A binder for this site on a glyoxalase from Dyadobacter faced a problem of mixed chemistry. The largely helical surface placed arginines and a lysine, whose charged tips sit on long hydrocarbon stems, beside polar and nonpolar side chains. The starting binder was a nanobody of 112 residues, numbered here sequentially rather than by an antibody scheme.

Target sequence: MSENTEILLSLRPVIETEPAINPSEKFQNETLRPILKFQNDTLIRVVRQYAFNRKTKLSQLTEADKKLYITNVLRQDIKLHSLLKGIVIGHFTEEEWLIYIAHEADVNRRISNLILQRLLSNLAEL

Starting nanobody: EVQLVESGGGLVQAGGSLRLSCVASGITLSGDQLAWYRQPPGNERDWVATIDEGGTFYADSVKGRFTVSRDNAKNTLYLQMNSLEPEDTATYYCWDFDYEIWGQGTLVTVSS

A model of the two together, with the target as the first chain:
């Protein structure tokens, strides 16, 4: 077991989840959601800086326009999309990495959806 | 082996039309978030269009002229390009957000 495994696991908050139906949902609930909660503020800061650098005044947009903006930039900008996913993937243990590469497309889709949901749940902080 | 292969590019006069195809092998495109990008000569790749479960989405510069679609039975992503302008000259690439892979590109040249 790598020395990083204990450290990485220790960072994760405890999250109440419903029993998993399948291995993909188990990975989402036990790995992805805790990491996303831990990195919540980092995801927000990255998006705020992204918008600032492009002279978009997010705080001045209506809630509906913020949702549209966030959804659109994740659909268009590969560099932003990959940066946000990298924040999550960077917290994987060796075992979790092996699961990731075996199910890469499914895990990537789940990460992308969870990032979007989390950003849309935090519009007040954007 | 996992690949995306674009085709359908070529030389066309302004006002013309082309249909680009991106055929996948080794993966299934159905349900994936897919996009077209283009790289004009000497420039960076620009986003053109995305298709996902939420619908189709387009850059302002191509809206109304280009249509992205997919045919799941043929495992193929399409880009229908109408009313082409010289500014549309670029190498066009398909991208799969779920597998994070690019095709090799197909060149479109629009002459005035």
């Amino acid at each position: 077991m790598s020395e990083n495994t204990e450290i990485l696991l220790s960072l994760r908050p405890v999250i109440e989840t419903e029993p998993a139906i399948n291995p993909s949902e188990k990975f989402q609930n036990e790995t992805l959601r805790p990491i996303l909660k831990f990195q919540n503020d980092t995801l927000i800061r990255v998006v705020r800086q992204y918008a600032f650098n492009r002279k978009t005044k997010l705080s001045q947009l209506t809630e509906a326009d913020k949702k549209l903006y966030i959804t659109n930039v994740l659909r268009q900008d590969i560099k932003l999309h990959s940066l946000l996913k990298g924040i999550v993937i960077g917290h994987f243990t060796e075992e979790e990495w092996l699961i990731y590469i075996a199910h890469e497309a499914d895990v990537n889709r789940r990460i992308s959806n969870l990032i979007l949901q989390r950003l849309l749940s935090n519009l007040a902080e954007l | 082996e996992v690949q995306l292969v674009e085709s359908g590019g070529g030389l066309v006069q302004a006002g013309g039309s082309l249909r680009l195809s991106c055929v996948a092998s080794g993966i299934t495109l159905s349900g994936d978030q897919l996009a077209w990008y283009r790289q004009p000569p000497g420039n960076e790749r620009d986003w053109v269009a995305t298709i996902d479960e939420g619908g189709t989405f387009y850059a302002d510069s191509v809206k109304g002229r280009f249509t992205v679609s997919r045919d799941n039975a043929k495992n193929t992503l399409y880009l229908q390009m109408n009313s082409l302008e010289p500014e549309d000259t670029a190498t066009y690439y398909c991208w799969d957000f779920d597998y994070e892979i690019w095709g090799q590109g197909t060149l479109v040249t629009v002459s005035s």

All structures and changes in binding described here were computed, and none was measured. Mutations always refer to the nanobody, and each mutant was compared with the working design, the best obtained up to that point.

## Mutant 1: G31S, D32H and D98E

Gly31 in CDR1 grazed target Arg109, while Asp32 beside it and Asp98 in CDR3 formed salt bridges with that arginine. Asp98 also packed against target Ala105 and Arg109 and made a backbone hydrogen bond to Asn108. Built from the starting design, the triple mutant was predicted to be the weaker binder. Ser31 gained a hydrogen bond to Arg109, His32 scarcely reached it, and Glu98 kept its links to Arg109 and Asn108 but left Ala105. No single mutation could be blamed.

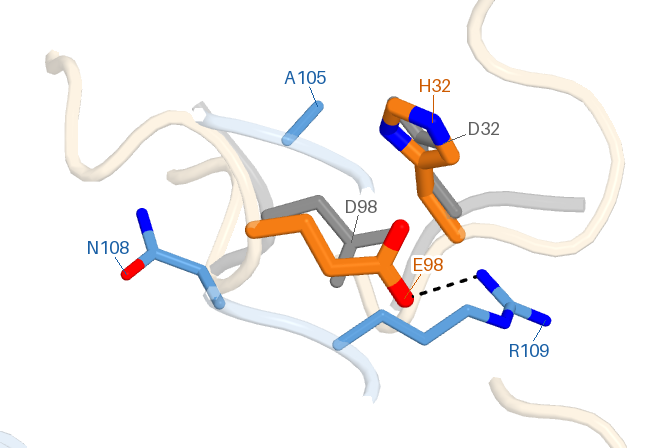
D98E and D32H near target Ala105, Asn108 and Arg109, with old side chains gray, new ones orange and target residues blue. Dashes in these pictures mark polar contacts in a single prediction; only those that persist from model to model count as bonds in the text.

## Mutant 2: F97K

Phe97 in CDR3 lay against target Ile78 and His81. In silico, F97K lowered affinity. Lysine retained only the His81 contact, and nanobody Thr50 traded its hydrogen bond to the target Arg75 backbone for packing. A flexible, charged chain was probably a poor substitute for a flat ring beside isoleucine.

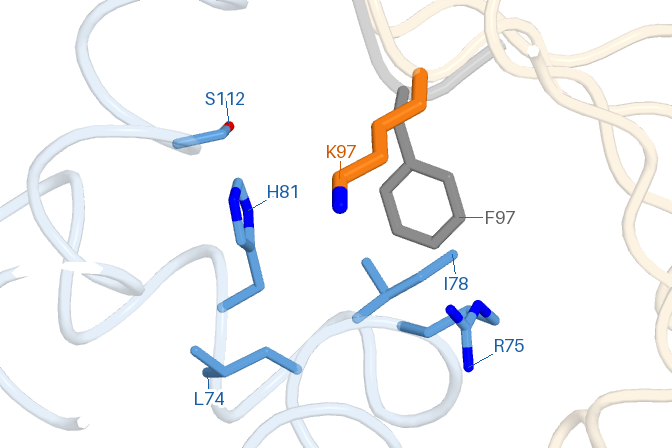
F97K with target Arg75, Ile78 and His81.

## Mutant 3: Y99L

Tyr99 in CDR3 rested on target Ala105. Set against the working design, Y99L was a roughly equivalent binder in the model. Leucine made the same contact, suggesting that the alanine's methyl group needed no aromatic partner.

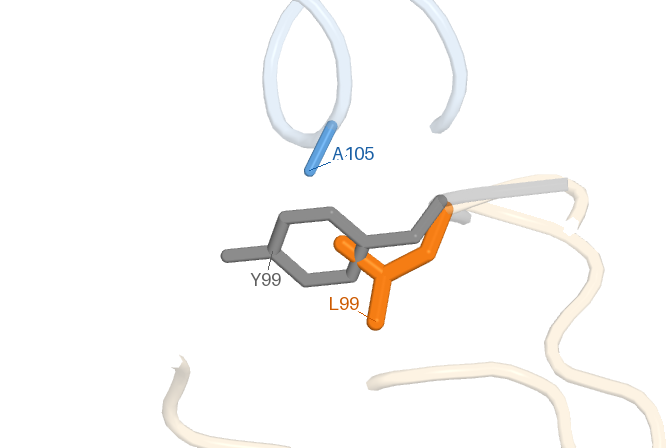
Y99L beside target Ala105.

## Mutant 4: D98T

This mutation replaced only Asp98, the partner of target Ala105, Asn108 and Arg109. The mutant was predicted to bind more weakly. Threonine preserved the first two contacts but lost both packing and charge pairing with Arg109. A new hydrogen bond from nanobody Glu100 to target Ser82 apparently could not make up for leaving the arginine unengaged from this position.

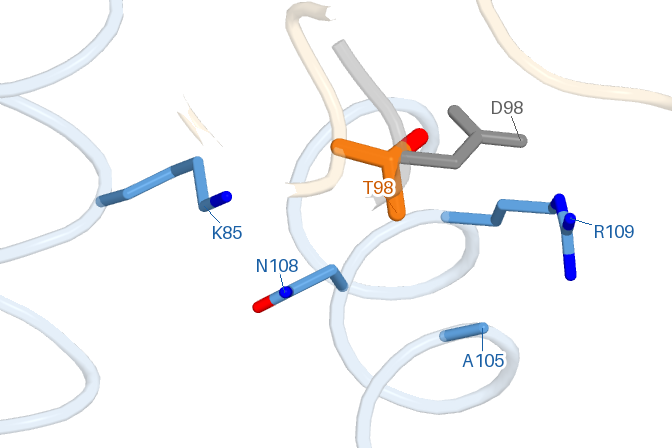
D98T with target Lys85, Ala105, Asn108 and Arg109.

## Mutant 5: Q33M, D52E and F97Y

Gln33 in CDR1 brushed target Arg75 and His81, Asp52 in CDR2 formed a salt bridge with Arg75, and Phe97 covered Ile78 and His81. Together, the mutations sharply lowered computed affinity. No reliable complex emerged, so there were no contacts from which to assign the loss.

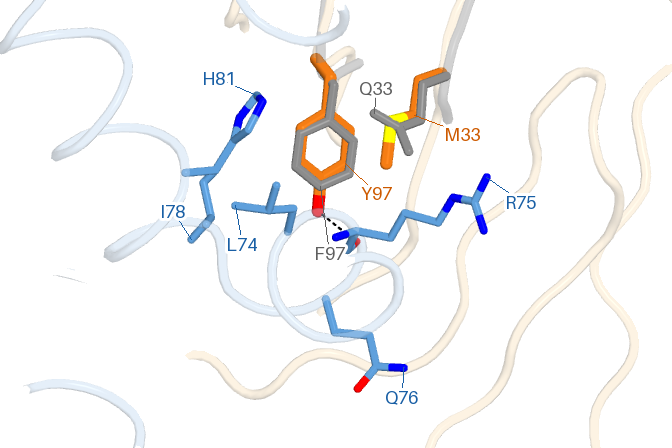
F97Y and Q33M near target Arg75, Ile78 and His81.

## Mutant 6: F57Y

Phe57 in CDR2 packed against target Arg75. Relative to the working design, F57Y was a weaker predicted binder. Tyrosine kept the packing and even added a hydrogen bond to Arg75, so the contacts did not explain the result. Possibly that bond failed to repay the cost of removing water from the hydroxyl.

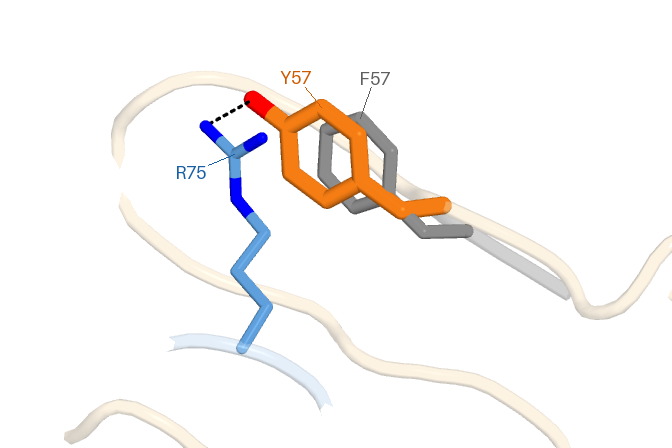
F57Y beside target Arg75.

## Mutant 7: D32Q, D52L and Y99L

Asp32 and Asp52 paired with target Arg109 and Arg75, respectively, and Tyr99 touched Ala105. The triple mutant was expected to be by far the weaker binder. Its placement on the target was uncertain. Since Y99L alone had been tolerated, suspicion fell on one or both aspartate replacements.

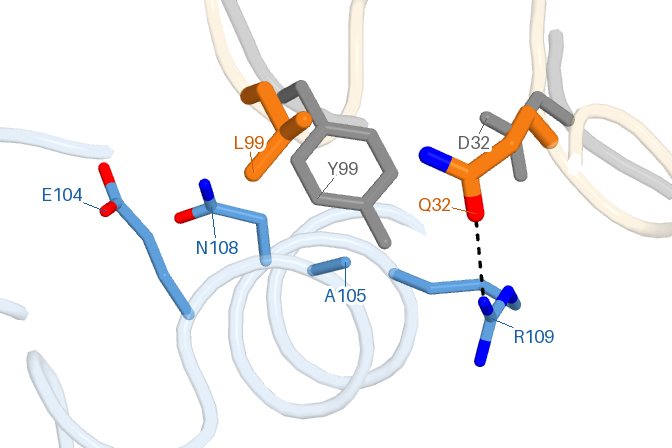
Y99L and D32Q near target Glu104, Ala105, Asn108 and Arg109.

## Mutant 8: F97Y

Here the sole change was a hydroxyl added to Phe97, the ring against target Ile78 and His81. In silico, affinity fell steeply, and no dependable binding geometry was found. The site may have lacked room for the hydroxyl, or a way to offset its burial. This mutation could by itself have accounted for mutant 5.

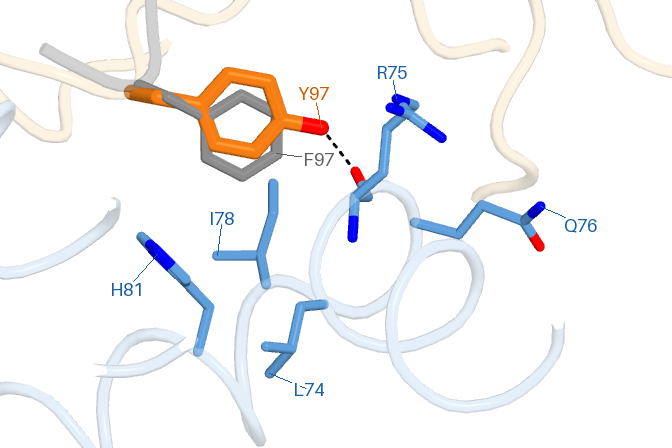
F97Y among target Leu74, Arg75, Gln76, Ile78 and His81.

## Mutant 9: F57E

An acid replaced Phe57, which lay on target Arg75. Compared with the working design, F57E was a much weaker binder in the prediction, and it had no settled pose. Although glutamate can pair with arginine, this position seemed to need a nonpolar surface instead.

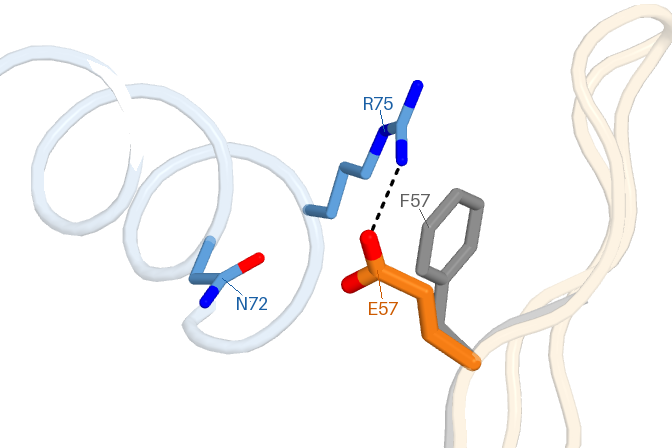
F57E near target Asn72 and Arg75.

## Mutant 10: D32Q

Asp32, with its salt bridge to target Arg109, gave way to a neutral amide. The mutant was predicted to be the stronger binder and became the working design. Gln32 only skimmed target Ala105 and Arg109, but nanobody Trp47 gained a hydrogen bond to the target Arg75 backbone, and Thr50 gained packing on that residue. The salt bridge was evidently dispensable, and the nanobody may have seated better without it. This left D52L as the likeliest cause of the loss in mutant 7.

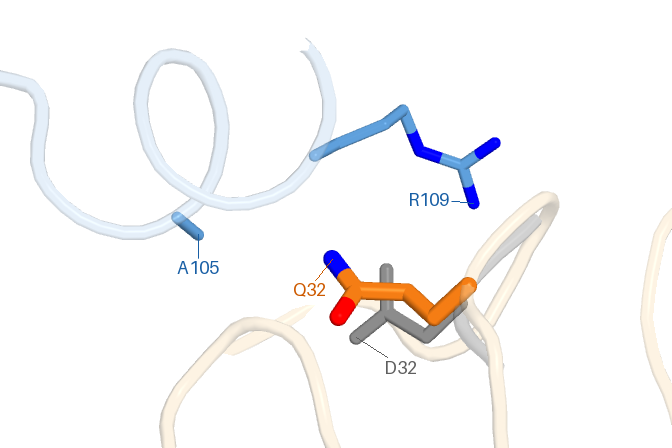
D32Q near target Ala105 and Arg109.

## Mutant 11: Q33M, E53D and F57L

Gln33 lightly touched target Arg75, His81 and Arg109, Glu53 in CDR2 had no persistent contact, and Phe57 lay on Arg75. The combination raised computed affinity, and all three mutations joined D32Q in the working design.

Met33 packed on Arg75, Leu57 reached both Arg75 and target Asn72, and Asp53 remained disengaged. Nanobody Gly55 gained a backbone hydrogen bond to Arg75, while Trp47 lost its bond. Flexible nonpolar side chains plausibly fitted well around the arginine's stem, although the individual contributions were not separated.

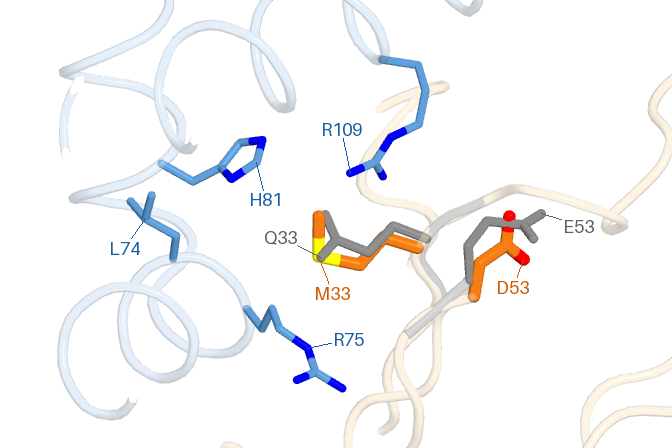
Q33M and E53D with target Leu74, Arg75, His81 and Arg109.

## Mutant 12: Y99R

Tyr99 still rested on target Ala105. Set against the working design, Y99R was predicted to bind about equally well and was not retained. Arginine kept the contact, and nanobody Phe97 added packing on target Gln76. As with leucine, a stretch of hydrocarbon seemed to suffice.

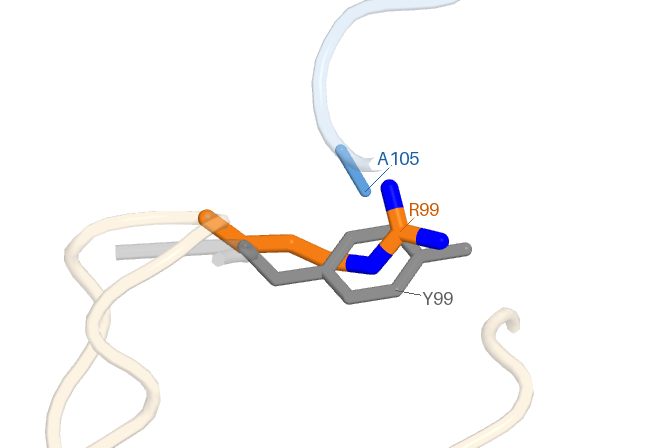
Y99R beside target Ala105.

## Mutant 13: D98K

This mutation reversed the charge of Asp98, which contacted target Ala105 and Asn108 and paired with Arg109. The mutant was modelled as a far weaker binder, and no trustworthy complex was obtained. Repulsion between the lysine and Arg109 was a likely cause.

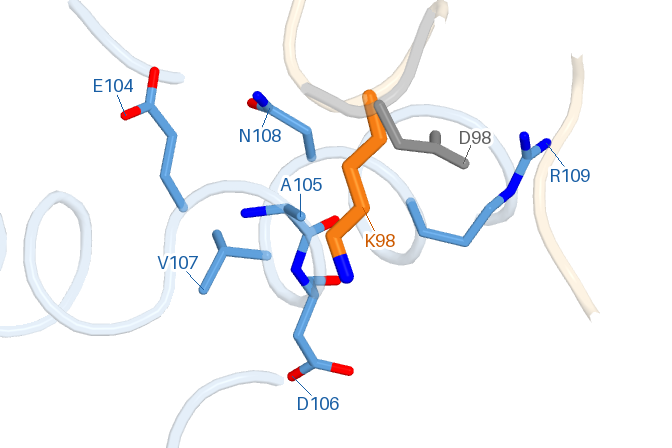
D98K, overlaid on the working design's pose, near target Glu104, Ala105, Asn108 and Arg109.

## Mutant 14: D98Y

The same Asp98, bridged to target Arg109 and touching Ala105 and Asn108, was exchanged for an aromatic residue. In silico, D98Y increased affinity, and it entered the working design. Tyrosine gave up the salt bridge but packed on all three target residues and kept the backbone hydrogen bond to Asn108. Nanobody Phe97 also gained contact with target Gln76. Broad packing apparently outweighed the ion pair, with a ring able to cover the arginine as threonine had not.

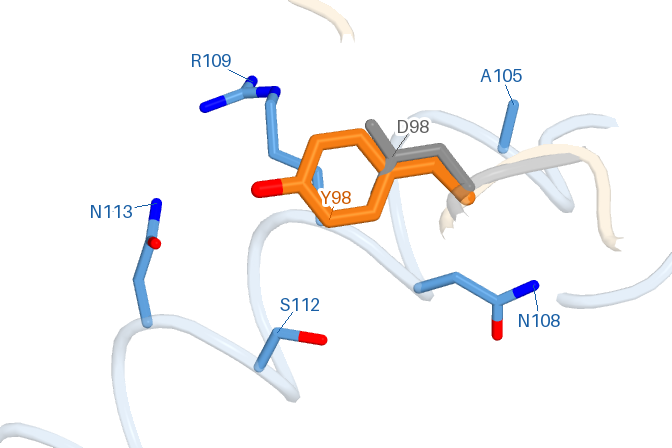
D98Y with target Ala105, Asn108, Arg109, Ser112 and Asn113.

## Mutant 15: T56W, L57E and F97Y

Thr56 in CDR2 grazed target Arg75, Leu57 packed on Asn72 and Arg75, and Phe97 contacted Arg75, Gln76, Ile78 and His81. Against the working design, the triple mutant was a much weaker predicted binder.

Trp56 remained peripheral, and Glu57 touched only Asn72. Tyr97 hydrogen-bonded to the Arg75 backbone but packed only on Ile78 and His81, while another backbone bond to Arg75 shifted from nanobody Gly55 to Gly54. The lost packing probably mattered, since Glu57 and Tyr97 had each been unfavorable alone in the starting design.

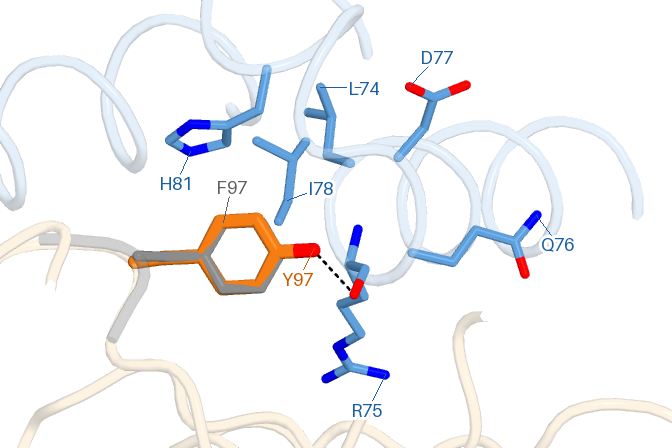
F97Y with target Arg75, Gln76, Ile78 and His81.

## Mutant 16: F97G

Glycine removed the Phe97 side chain that spanned target Arg75, Gln76, Ile78 and His81. The mutant was expected to be far weaker than the working design and could not be placed with confidence. Losing the ring presumably left a cavity and may also have loosened CDR3.

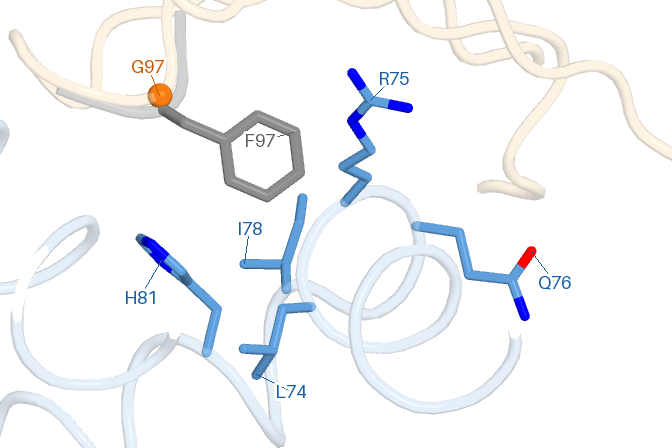
F97G among target Arg75, Gln76, Ile78 and His81.

## Mutant 17: T50S, D52Y and Y98S

Thr50 in CDR2 packed on target Arg75 and hydrogen-bonded to its backbone, Asp52 paired with its charge, and Tyr98 covered Ala105, Asn108 and Arg109. These mutations greatly lowered computed affinity and left no credible pose. Contacts around both arginines were probably weakened, but the share of each mutation was unknown.

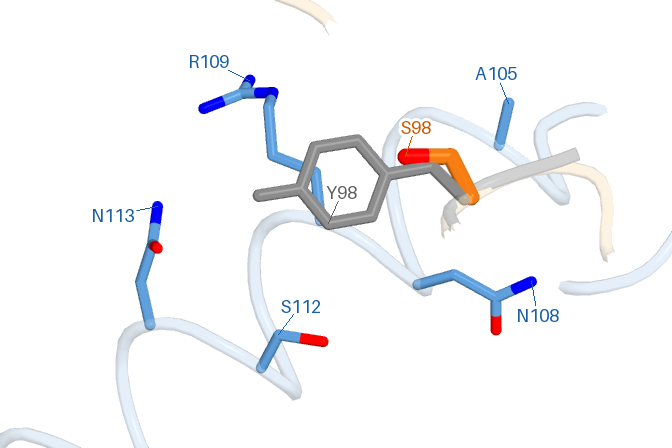
Y98S, overlaid on the working design's pose, near target Ala105, Asn108 and Arg109.

## What the predictions favored

The best design overall was mutant 14, carrying D32Q, Q33M, E53D, F57L and D98Y. Its interface was modelled with confidence, and it was predicted to bind far more strongly than the starting nanobody.

Final nanobody: EVQLVESGGGLVQAGGSLRLSCVASGITLSGQMLAWYRQPPGNERDWVATIDDGGTLYADSVKGRFTVSRDNAKNTLYLQMNSLEPEDTATYYCWDFYYEIWGQGTLVTVSS

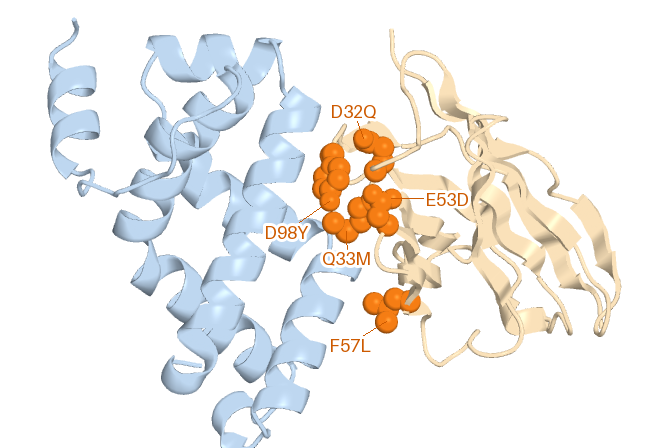
The final complex, with the target pale blue, the nanobody pale orange and the side chains that differ from the start as orange spheres.

The predictions favored phenylalanine at nanobody position 97, against target Ile78 and His81, over tyrosine, lysine or glycine. Nanobody framework residues completed this patch, with Tyr37, Trp95 and Trp102 on Ile78 and Trp47 on target Gln76. These were never varied, nor was Glu100, which paired with target Lys85.

Around target Arg75, the preferred arrangement combined nonpolar packing from nanobody Met33 and Leu57, hydrogen bonds from Thr50 and Gly55, and a salt bridge from Asp52. Every mutant that replaced Asp52 fared far worse, though each carried other mutations too. Near target Arg109, the predictions favored tyrosine at nanobody position 98 and neutral glutamine at 32, while position 99 accepted tyrosine, leucine or arginine.

The changes to avoid were a hydroxyl or acid at position 57, any of the tested replacements for Phe97, and threonine or a positive charge at 98. Despite this site's positive charges, the predictions often favored close packing over an additional acid or hydrogen bond.